The starting design is a 124-residue nanobody (VHH) modelled against enterobactin synthase component D from Xanthomonas, or possibly one domain of that protein.

Target sequence: MQIATGNAREPIWPKTAVGSISHTHRLAMSAVAPADRWRGIGIDLEHLADPDAQAALRARVVNASELALLQTLHDAGDATLDALLTLVFSAKESLFKASFAVVGRYFDFSAEQVTGVNVAAGCLQLRLCESLCPSLPADHLCPVGFGWVDPQTVVTYRVW

Starting nanobody: QVQLVESGGGSVQAGGSLRLSCAASGSTSSLLGMAWFRQAPGKGREGVAVIYRGLILVDAVKGRFTISQDNAKNTLYLQMNSLKPEDTAMYYCAARSSTIGLRYFFDPEEYDYWGQGTQVTVSS

Computed backbone of the complex, before any changes:
């Protein structure tokens, strides 16, 4: 399957497929799935946040209840706070990418609420805080899978 | 396609303020992020501030600057306060319609659309 790139560096997927790409300066990934079985797919690769990015994530990407959840996981020894913040940013990106073809509009990180993280199983739960479209109503639960490519790089993915 | 047009540049005394505007037109509903960059003579383009899906990042050295955009996301603003001669540069508006990783928000190569720039000159 050959992927064409549009004028804004967007991939143009064949009508028979849904897909997603992501990269860091060292790594690139793509994922493709049959469009007759799947509505969308999103993947995201992220390096751990530096201090300036952590401050921005705390201010704009997570709310107080999400931060409290992440702090609880950190205090329990499940992961560092920078890893958890990076993970949540990446998961919200993967959900955005997976749903964009159906939703067809921009939505902020505040439309997505983390309600649980299972670090051992590599899964976190997102809940929609608003209706994005008829098939993605408010309170819809959107699981996102994740794993570590190396100690400083997380990958997240959502297919639906 | 998206077109970006900056305005609001000019000459100002040190300590003064300027507000830059960037009007976006065309397929603007597809934009995920917008940013201000600047370029002093003989230097590369450096990031000043970014808005991406509600995430706001400002270069800490430029803490005197505030980025904002209107509800329609058609106009981006840069409020520049307490200006210094070192802020003298061509200021560029940039935009992108795709996602971006945490480490690349200030990388000019990650932005798809650029304005022509507006000159800011700060005299001592």
């Amino acid at each position: 399957m050959q992927i064409a790139t549009g004028n804004a560096r967007e991939p143009i997927w064949p009508k028979t497929a849904v897909g997603s790409i992501s990269h860091t300066h060292r790594l690139a990934m793509s994922a493709v799935a049959p469009a007759d079985r799947w509505r969308g797919i999103g993947i995201d690769l992220e390096h751990l946040a530096d201090p300036d990015a952590q401050a921005a994530l705390r201010a704009r990407v997570v709310n107080a209840s999400e931060l409290a959840l992440l702090q609880t996981l950190h205090d329990a020894g499940d992961a560092t706070l920078d890893a958890l913040l990076t993970l949540v940013f990446s998961a919200k990106e993967s959900l955005f990418k997976a749903s964009f073809a159906v939703v067809g509009r921009y939505f902020d990180f505040s439309a997505e609420q983390v309600t649980g993280v299972n670090v051992a199983a590599g899964c976190l739960q997102l809940r929609l805080c608003e209706s994005l479209c008829p098939s993605l109503p408010a309170d819809h639960l959107c699981p996102v899978g994740f794993g570590w490519v190396d100690p400083q790089t997380v990958v997240t993915y959502r297919v639906w | 396609q998206v077109q970006l047009v900056e305005s609001g540049g000019g000459s100002v005394q040190a300590g003064g303020s300027l507000r830059l505007s960037c009007a976006a037109s065309g397929s603007t509903s597809s934009l995920l992020g917008m940013a201000w960059f600047r370029q002093a003579p003989g230097k590369g383009r450096e990031g000043v501030a970014v808005i991406y899906r509600g995430l706001i990042l400002v270069d800490a050295v430029k803490g005197r600057f505030t980025i904002s955009q209107d509800n329609a996301k058609n106009t981006l603003y840069l409020q520049m306060n307490s200006l210094k001669p070192e802020d003298t540069a061509m200021y560029y508006c940039a935009a992108r319609s795709s996602t971006i990783g945490l480490r690349y928000f200030f990388d000019p190569e990650e932005y798809d659309y650029w304005g022509q720039g507006t000159q800011v000159t700060v005299s001592s």

Residues are numbered sequentially along each chain, not by an antibody scheme. All three binding loops reach the target. In CDR1, L32 rests on target F96 and Y106. In CDR2, Y52 hydrogen-bonds to target E93, R53 forms salt bridges with target E93 and E112, and positions 55 to 57 lie along the target helix bearing A56, R60 and V61. CDR3 places L102 among hydrophobic target residues and pairs D112 with target R9.

All structures and binding outcomes here come from computational prediction, not from experiments. Each candidate makes changes to the nanobody and is compared with the reference, the best design so far.

## Candidate 1

Binder L55 in CDR2 lies against target A56 and V61. What does L55Q do?

Prediction: The change is predicted to improve binding and becomes part of the reference. Q55 now lies against target R60. Binder L57 loses its packing on target A56, while binder S98, L102 and D107 gain contacts with target E10, A53 and H25, respectively. A polar side chain may suit the arginine's surroundings, though the benefit could also come from these wider adjustments.

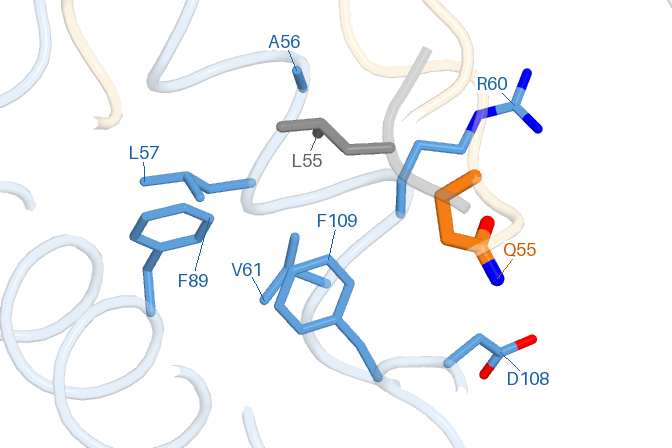
L55Q near target A56, R60 and V61, with the old side chain gray, the new one orange and target residues blue. Throughout, dashed lines are the polar contacts of just the one model drawn; the description keeps to bonds found in a majority of the models.

## Candidate 2

Binder L32 rests on target F96 and Y106, and binder R96 sits near the like-charged target R9. How does L32K+R96A fare?

Prediction: Predicted binding is much weaker, and no reliable binding arrangement emerges. Placing a charged lysine against aromatic rings may outweigh any relief from repulsion, but neither change is tested alone.

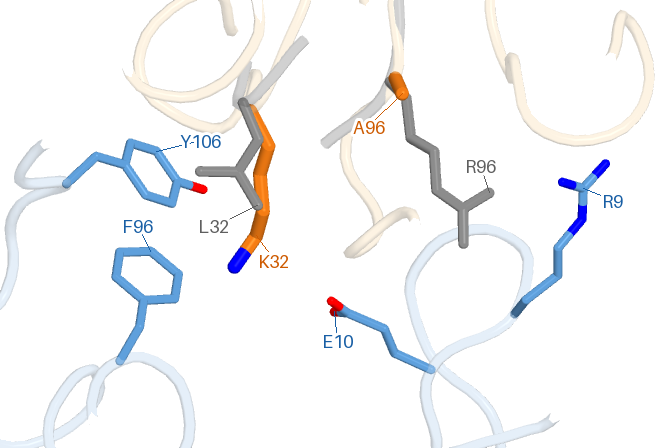
L32K+R96A laid onto the reference pose, near target R9, E10, F96 and Y106.

## Candidate 3

Binder R53 forms salt bridges with target E93 and E112, hydrogen-bonds to the F107 backbone and contacts F96, D108 and F109. What follows from R53E?

Prediction: This is predicted to be highly damaging, leaving the nanobody's placement uncertain. Reversing the charge probably turns attraction to the target's glutamates into repulsion.

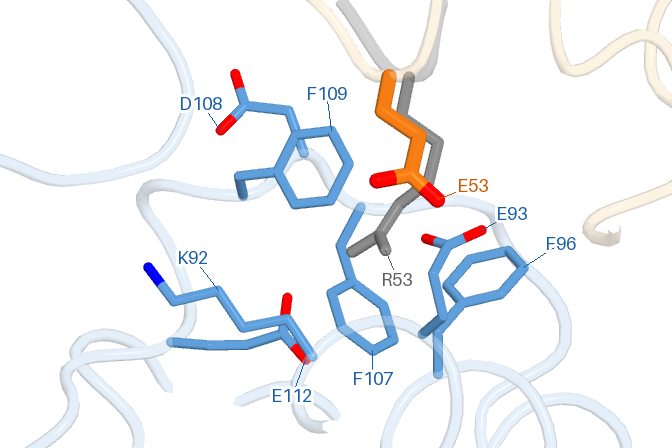
R53E laid onto the reference pose, near target E93, F107 and E112.

## Candidate 4

Binder L32 touches target F96 and Y106, and binder R53 pairs with target E93 and E112. In CDR3, R103 hydrogen-bonds to target H47 and the L48 backbone, while F105 meets target F89. What about L32M+R53Y+R103M+F105I?

Prediction: Together they are predicted to impair binding severely, with no dependable model of the complex. Losing the R53 salt bridges is a plausible cause, although any of the four changes could contribute.

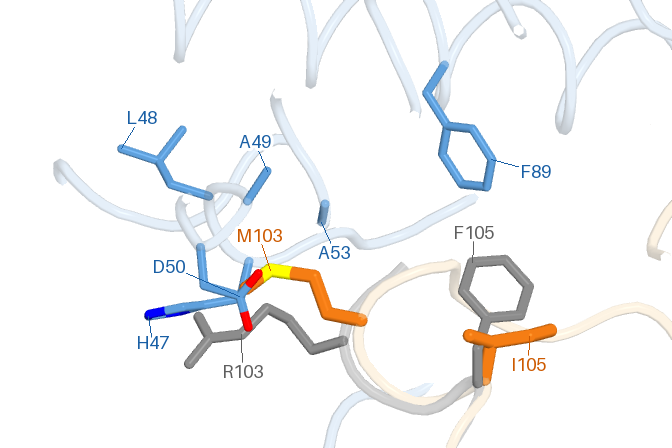
R103M+F105I laid onto the reference pose, near target H47, L48 and F89.

## Candidate 5

Binder Y52 hydrogen-bonds to target E93 and contacts F89 and F109. Binder L31, G54 and G101 only graze target Y106, D108 and E46, respectively. How does L31R+Y52L+G54L+G101L compare?

Prediction: Predicted binding is far weaker, and the interface is unresolved. Leucine cannot make the tyrosine's hydrogen bond, and replacing two glycines may crowd or strain the loops.

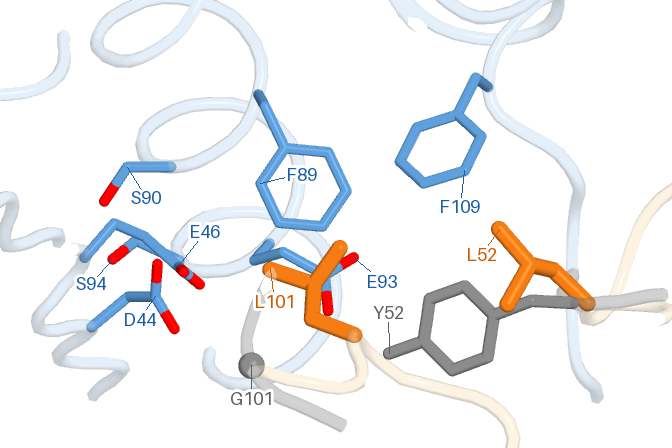
Y52L+G101L laid onto the reference pose, near target E46, F89, E93 and F109.

## Candidate 6

Binder G54 lightly brushes target D108. What is the effect of G54N?

Prediction: This single change is predicted to impair binding greatly. N54 skims target Y106, and the backbone of binder I56 gains a hydrogen bond to target R60. These contacts do not explain the loss; perhaps CDR2 needs glycine's backbone freedom here.

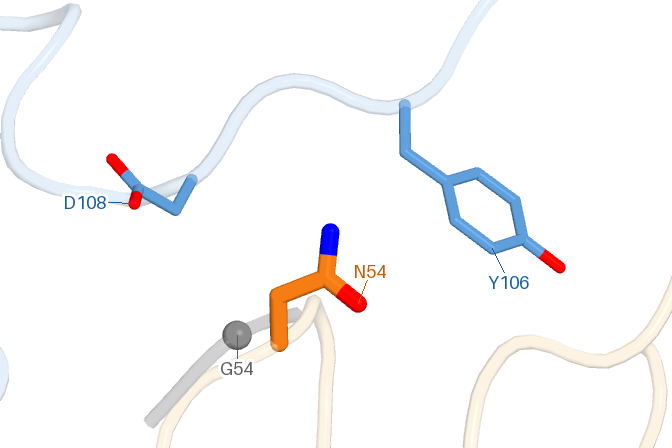
G54N near target Y106 and D108.

## Candidate 7

Binder R53 reaches target E93 and E112 while lying against F96 and F109. What happens with R53S?

Prediction: Serine is predicted to be very damaging, and the nanobody finds no convincing position. Since a neutral replacement also fares badly, repulsion is unlikely to be the whole story for R53E. Arginine's own charge and reach appear to matter.

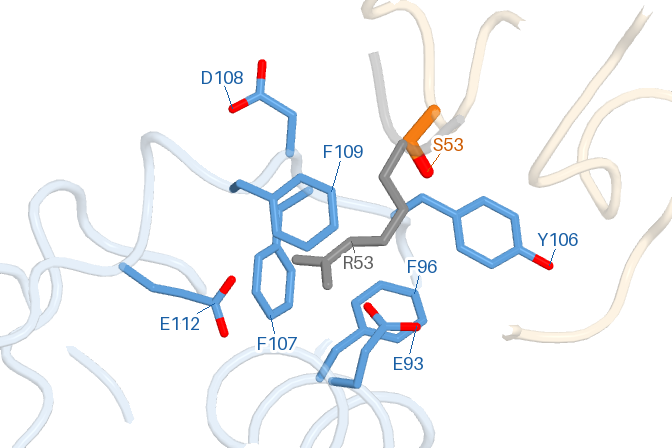
R53S laid onto the reference pose, near target E93, F96, F109 and E112.

## Candidate 8

Binder S29 grazes target Y106, while binder D112 touches target A8 and forms a salt bridge with R9. How does S29L+D112S fare?

Prediction: The pair is predicted to impair binding sharply, with no trustworthy pose. The lost salt bridge is a likely contributor, but a cost from the bulkier L29 cannot be excluded.

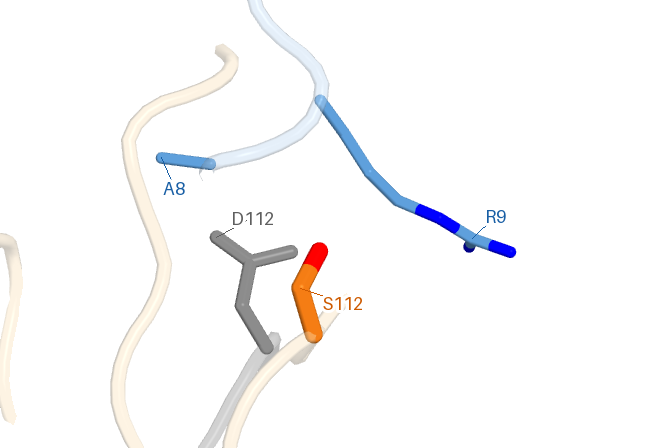
D112S near target A8 and R9.

## Candidate 9

Binder L31 skims target Y106, and binder L57 skims target A56, R60 and V61. Binder T99 contacts target F96 and K97. Binder L102 nestles among target A49, A53, L57 and F89, its backbone hydrogen-bonded to E46. What does L31I+L57Y+T99D+L102I do?

Prediction: Predicted binding is much weaker, and new contacts cannot be assigned reliably. Aspartate may be unwelcome near target E93, or isoleucine may fit the leucine's site poorly, but the effects are not separated.

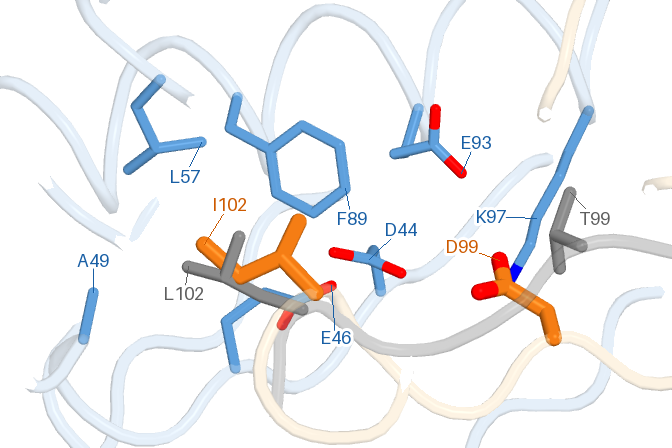
T99D+L102I near target E46, F89, E93 and K97.

## Candidate 10

Binder S29 brushes target Y106, and binder L32 rests on target F96 and Y106. Binder Y52 hydrogen-bonds to target E93, and binder T99 meets target F96 and K97. What about S29G+L32D+Y52A+T99R?

Prediction: The set is predicted to be severely damaging, and no clear binding mode remains. Adding charges around target F96 while removing the tyrosine ring probably disrupts the aromatic packing.

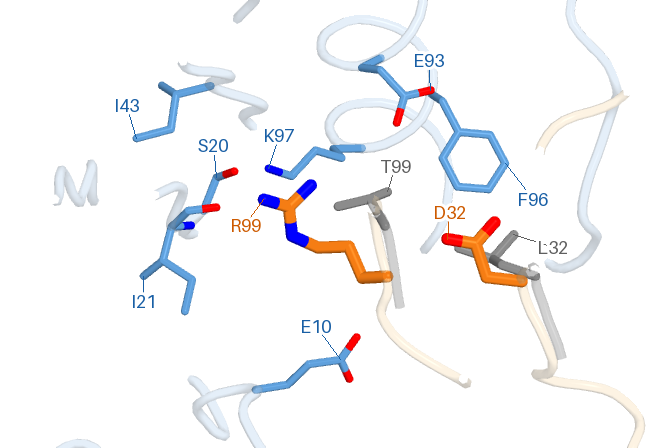
L32D+T99R laid onto the reference pose, near target E93, F96 and K97.

## Candidate 11

Binder V58 has no consistent target contact, while binder R103 hydrogen-bonds to target H47 and the L48 backbone. How does V58F+R103L compare?

Prediction: Predicted binding is much stronger, and both changes enter the reference. F58 rests on target A53 and A56, and L103 on target H47 and D50. A backbone hydrogen bond forms from binder I56 to target R60, while one from binder E109 to target R9 disappears. The phenyl ring may usefully cover the helix's small alanines, and leucine packing may make up for arginine's hydrogen bonds, but neither change can be credited alone.

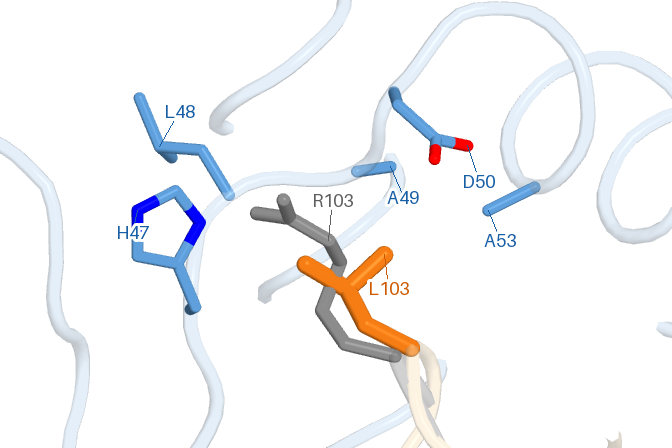
R103L near target H47, L48 and D50.

## Candidate 12

Binder I56 hydrogen-bonds through its backbone to target R60. What follows from I56L?

Prediction: The change is predicted to be tolerated, with no clear gain, so the reference stays. L56 keeps the bond, although binder S30 loses a backbone hydrogen bond to target Y106. A contact made by the backbone probably depends little on which of these similar side chains is present.

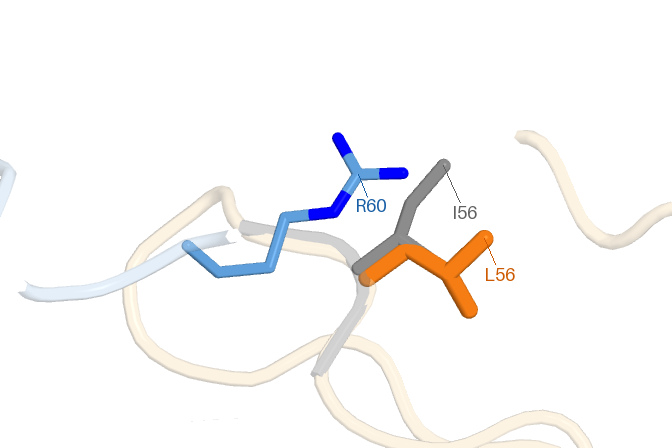
I56L beside target R60.

## Candidate 13

Binder L102 sits among target A49, A53, L57 and F89, with a backbone hydrogen bond to E46. What does L102A do?

Prediction: Alanine is predicted to impair binding greatly. A102 touches target F89 and E93 but loses the other contacts, including the bond to E46. The nanobody shifts, bringing its I100 against target R9 and S22 and taking its L103 off target H47. Leucine's bulk seems to anchor CDR3.

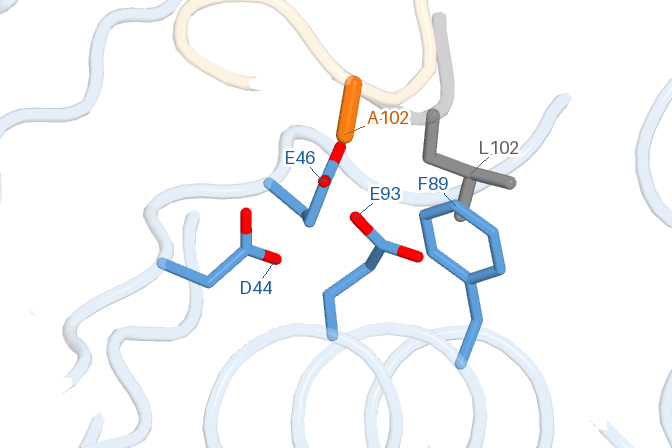
L102A near target E46, F89 and E93, with the reference binder laid onto the new pose.

## Candidate 14

Binder Y113, at the end of CDR3, makes no lasting contact with the target. What happens with Y113G?

Prediction: Predicted binding is essentially unchanged, and the change is not kept. G113 also lacks a steady contact, which probably explains the tolerance. Contacts from binder S30 to target Y106 and from binder R53 to target D108 drop out at little apparent cost.

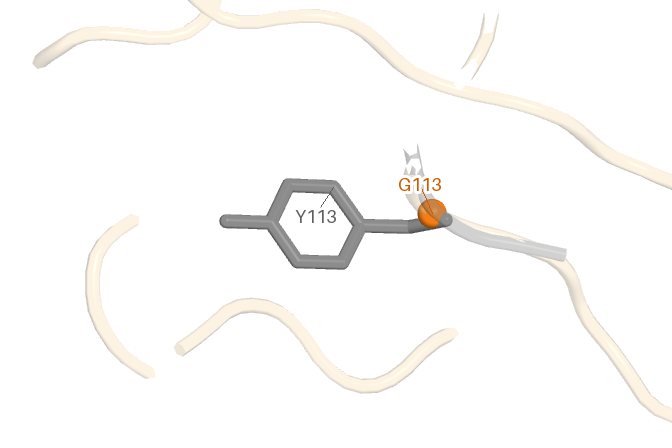
Y113G, with no target residue close enough to draw.

## Candidate 15

Binder G33 has no stable target contact, and the binder I56 backbone bonds to target R60. Binder S98 hydrogen-bonds to target E10, while binder Y104 lies on target T24 and H25, bonding to the H25 backbone. How does G33A+I56L+S98Y+Y104L fare?

Prediction: The combination is predicted to be advantageous and becomes the reference. Y98 lies against target E10 and I21, and L104 against target H23, T24 and H25. A33 still has no steady contact, and L56 keeps its bond. Hydrogen bonds from binder positions 30, 98, 104 and 107 are lost, so broader packing may more than compensate. I56L was neutral alone, which points to the other changes without singling one out.

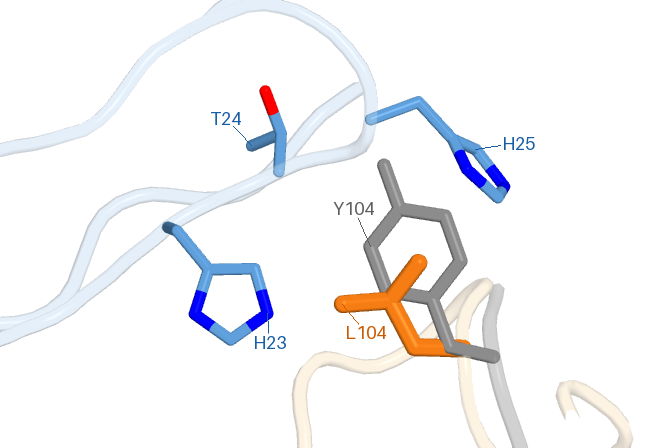
Y104L near target H23, T24 and H25.

## Candidate 16

In CDR2, R53 pairs with target E93 and E112, L57 touches target R60, and F58 covers target A53 and A56. Binder L102 contacts target A49, A53, L57 and F89. What about R53G+L57R+F58I+L102Y?

Prediction: Predicted binding is far weaker, with no credible arrangement of the complex. Losing R53 could be enough, judging by its single replacements. Binder R57 may also repel target R60.

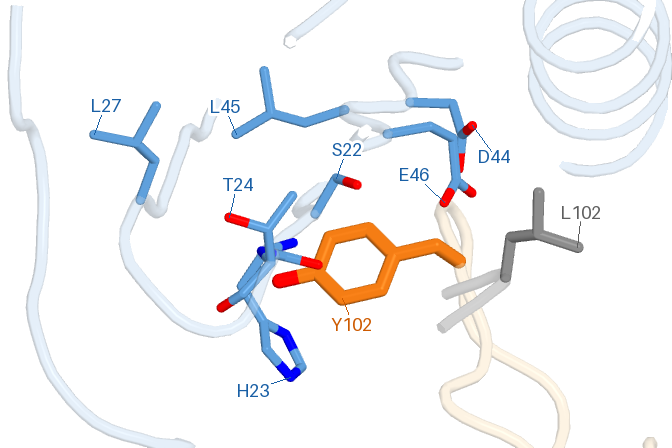
L102Y laid onto the reference pose, near target H23, D44 and E46.

## Candidate 17

Binder G101 grazes target E46. Binder L102 bonds to that glutamate through its backbone and contacts target A49, A53, L57 and F89. How does G101D+L102Y compare?

Prediction: The pair is predicted to be strongly damaging. D101 gains a salt bridge with target K97 and hydrogen bonds to S22 and the H23 backbone, but sits close to the acidic D44 and E46. Y102 keeps the backbone bond yet loses target A49 and L57. Repulsion, poorer hydrophobic fit or both probably outweigh the new polar contacts.

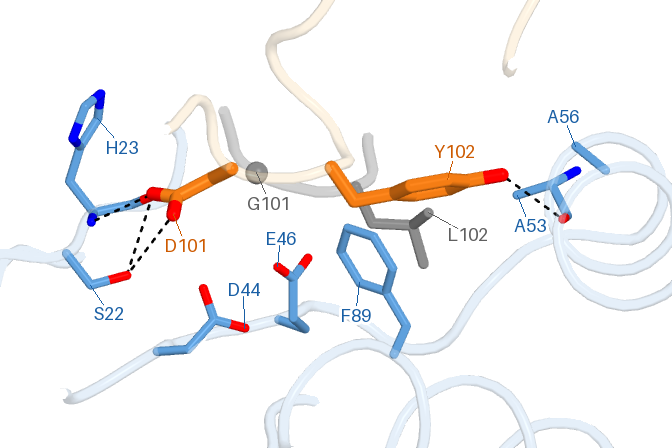
G101D+L102Y near target S22, H23, D44, E46 and F89.

## What the target wants

The best design overall is candidate 15, which carries G33A+L55Q+I56L+V58F+S98Y+R103L+Y104L. Its predicted binding is much stronger than that of the start, and its interface is modelled with confidence.

Final nanobody: QVQLVESGGGSVQAGGSLRLSCAASGSTSSLLAMAWFRQAPGKGREGVAVIYRGQLLFDAVKGRFTISQDNAKNTLYLQMNSLKPEDTAMYYCAARSYTIGLLLFFDPEEYDYWGQGTQVTVSS

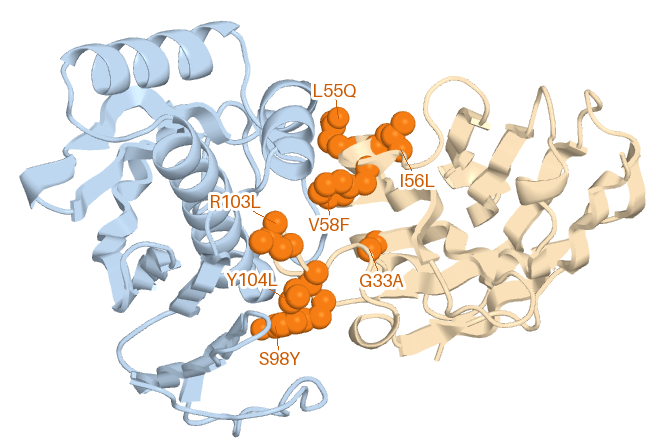
The final complex, with the target pale blue, the binder pale orange and side chains that differ from the start as orange spheres.

The predictions favor two binder anchors: arginine at 53 for target E93 and E112, and leucine at 102 for the hydrophobic patch of target A49, A53, L57 and F89. Single changes also favor glycine over asparagine at binder position 54, and glutamine over leucine at 55. Binder L32, Y52 and T99, around target E93 and F96, look worth keeping, though that evidence comes only from combined changes.

Around this core, the predictions favor aromatic side chains at binder positions 58 and 98 and leucines at 103 and 104, again as parts of combinations, even where hydrogen bonds are given up. Positions 56 and 113 tolerate the replacements tried. The predictions argue against replacing R53, shrinking L102, or combining a bulky ring at 102 with an acidic residue at 101, next to target D44 and E46.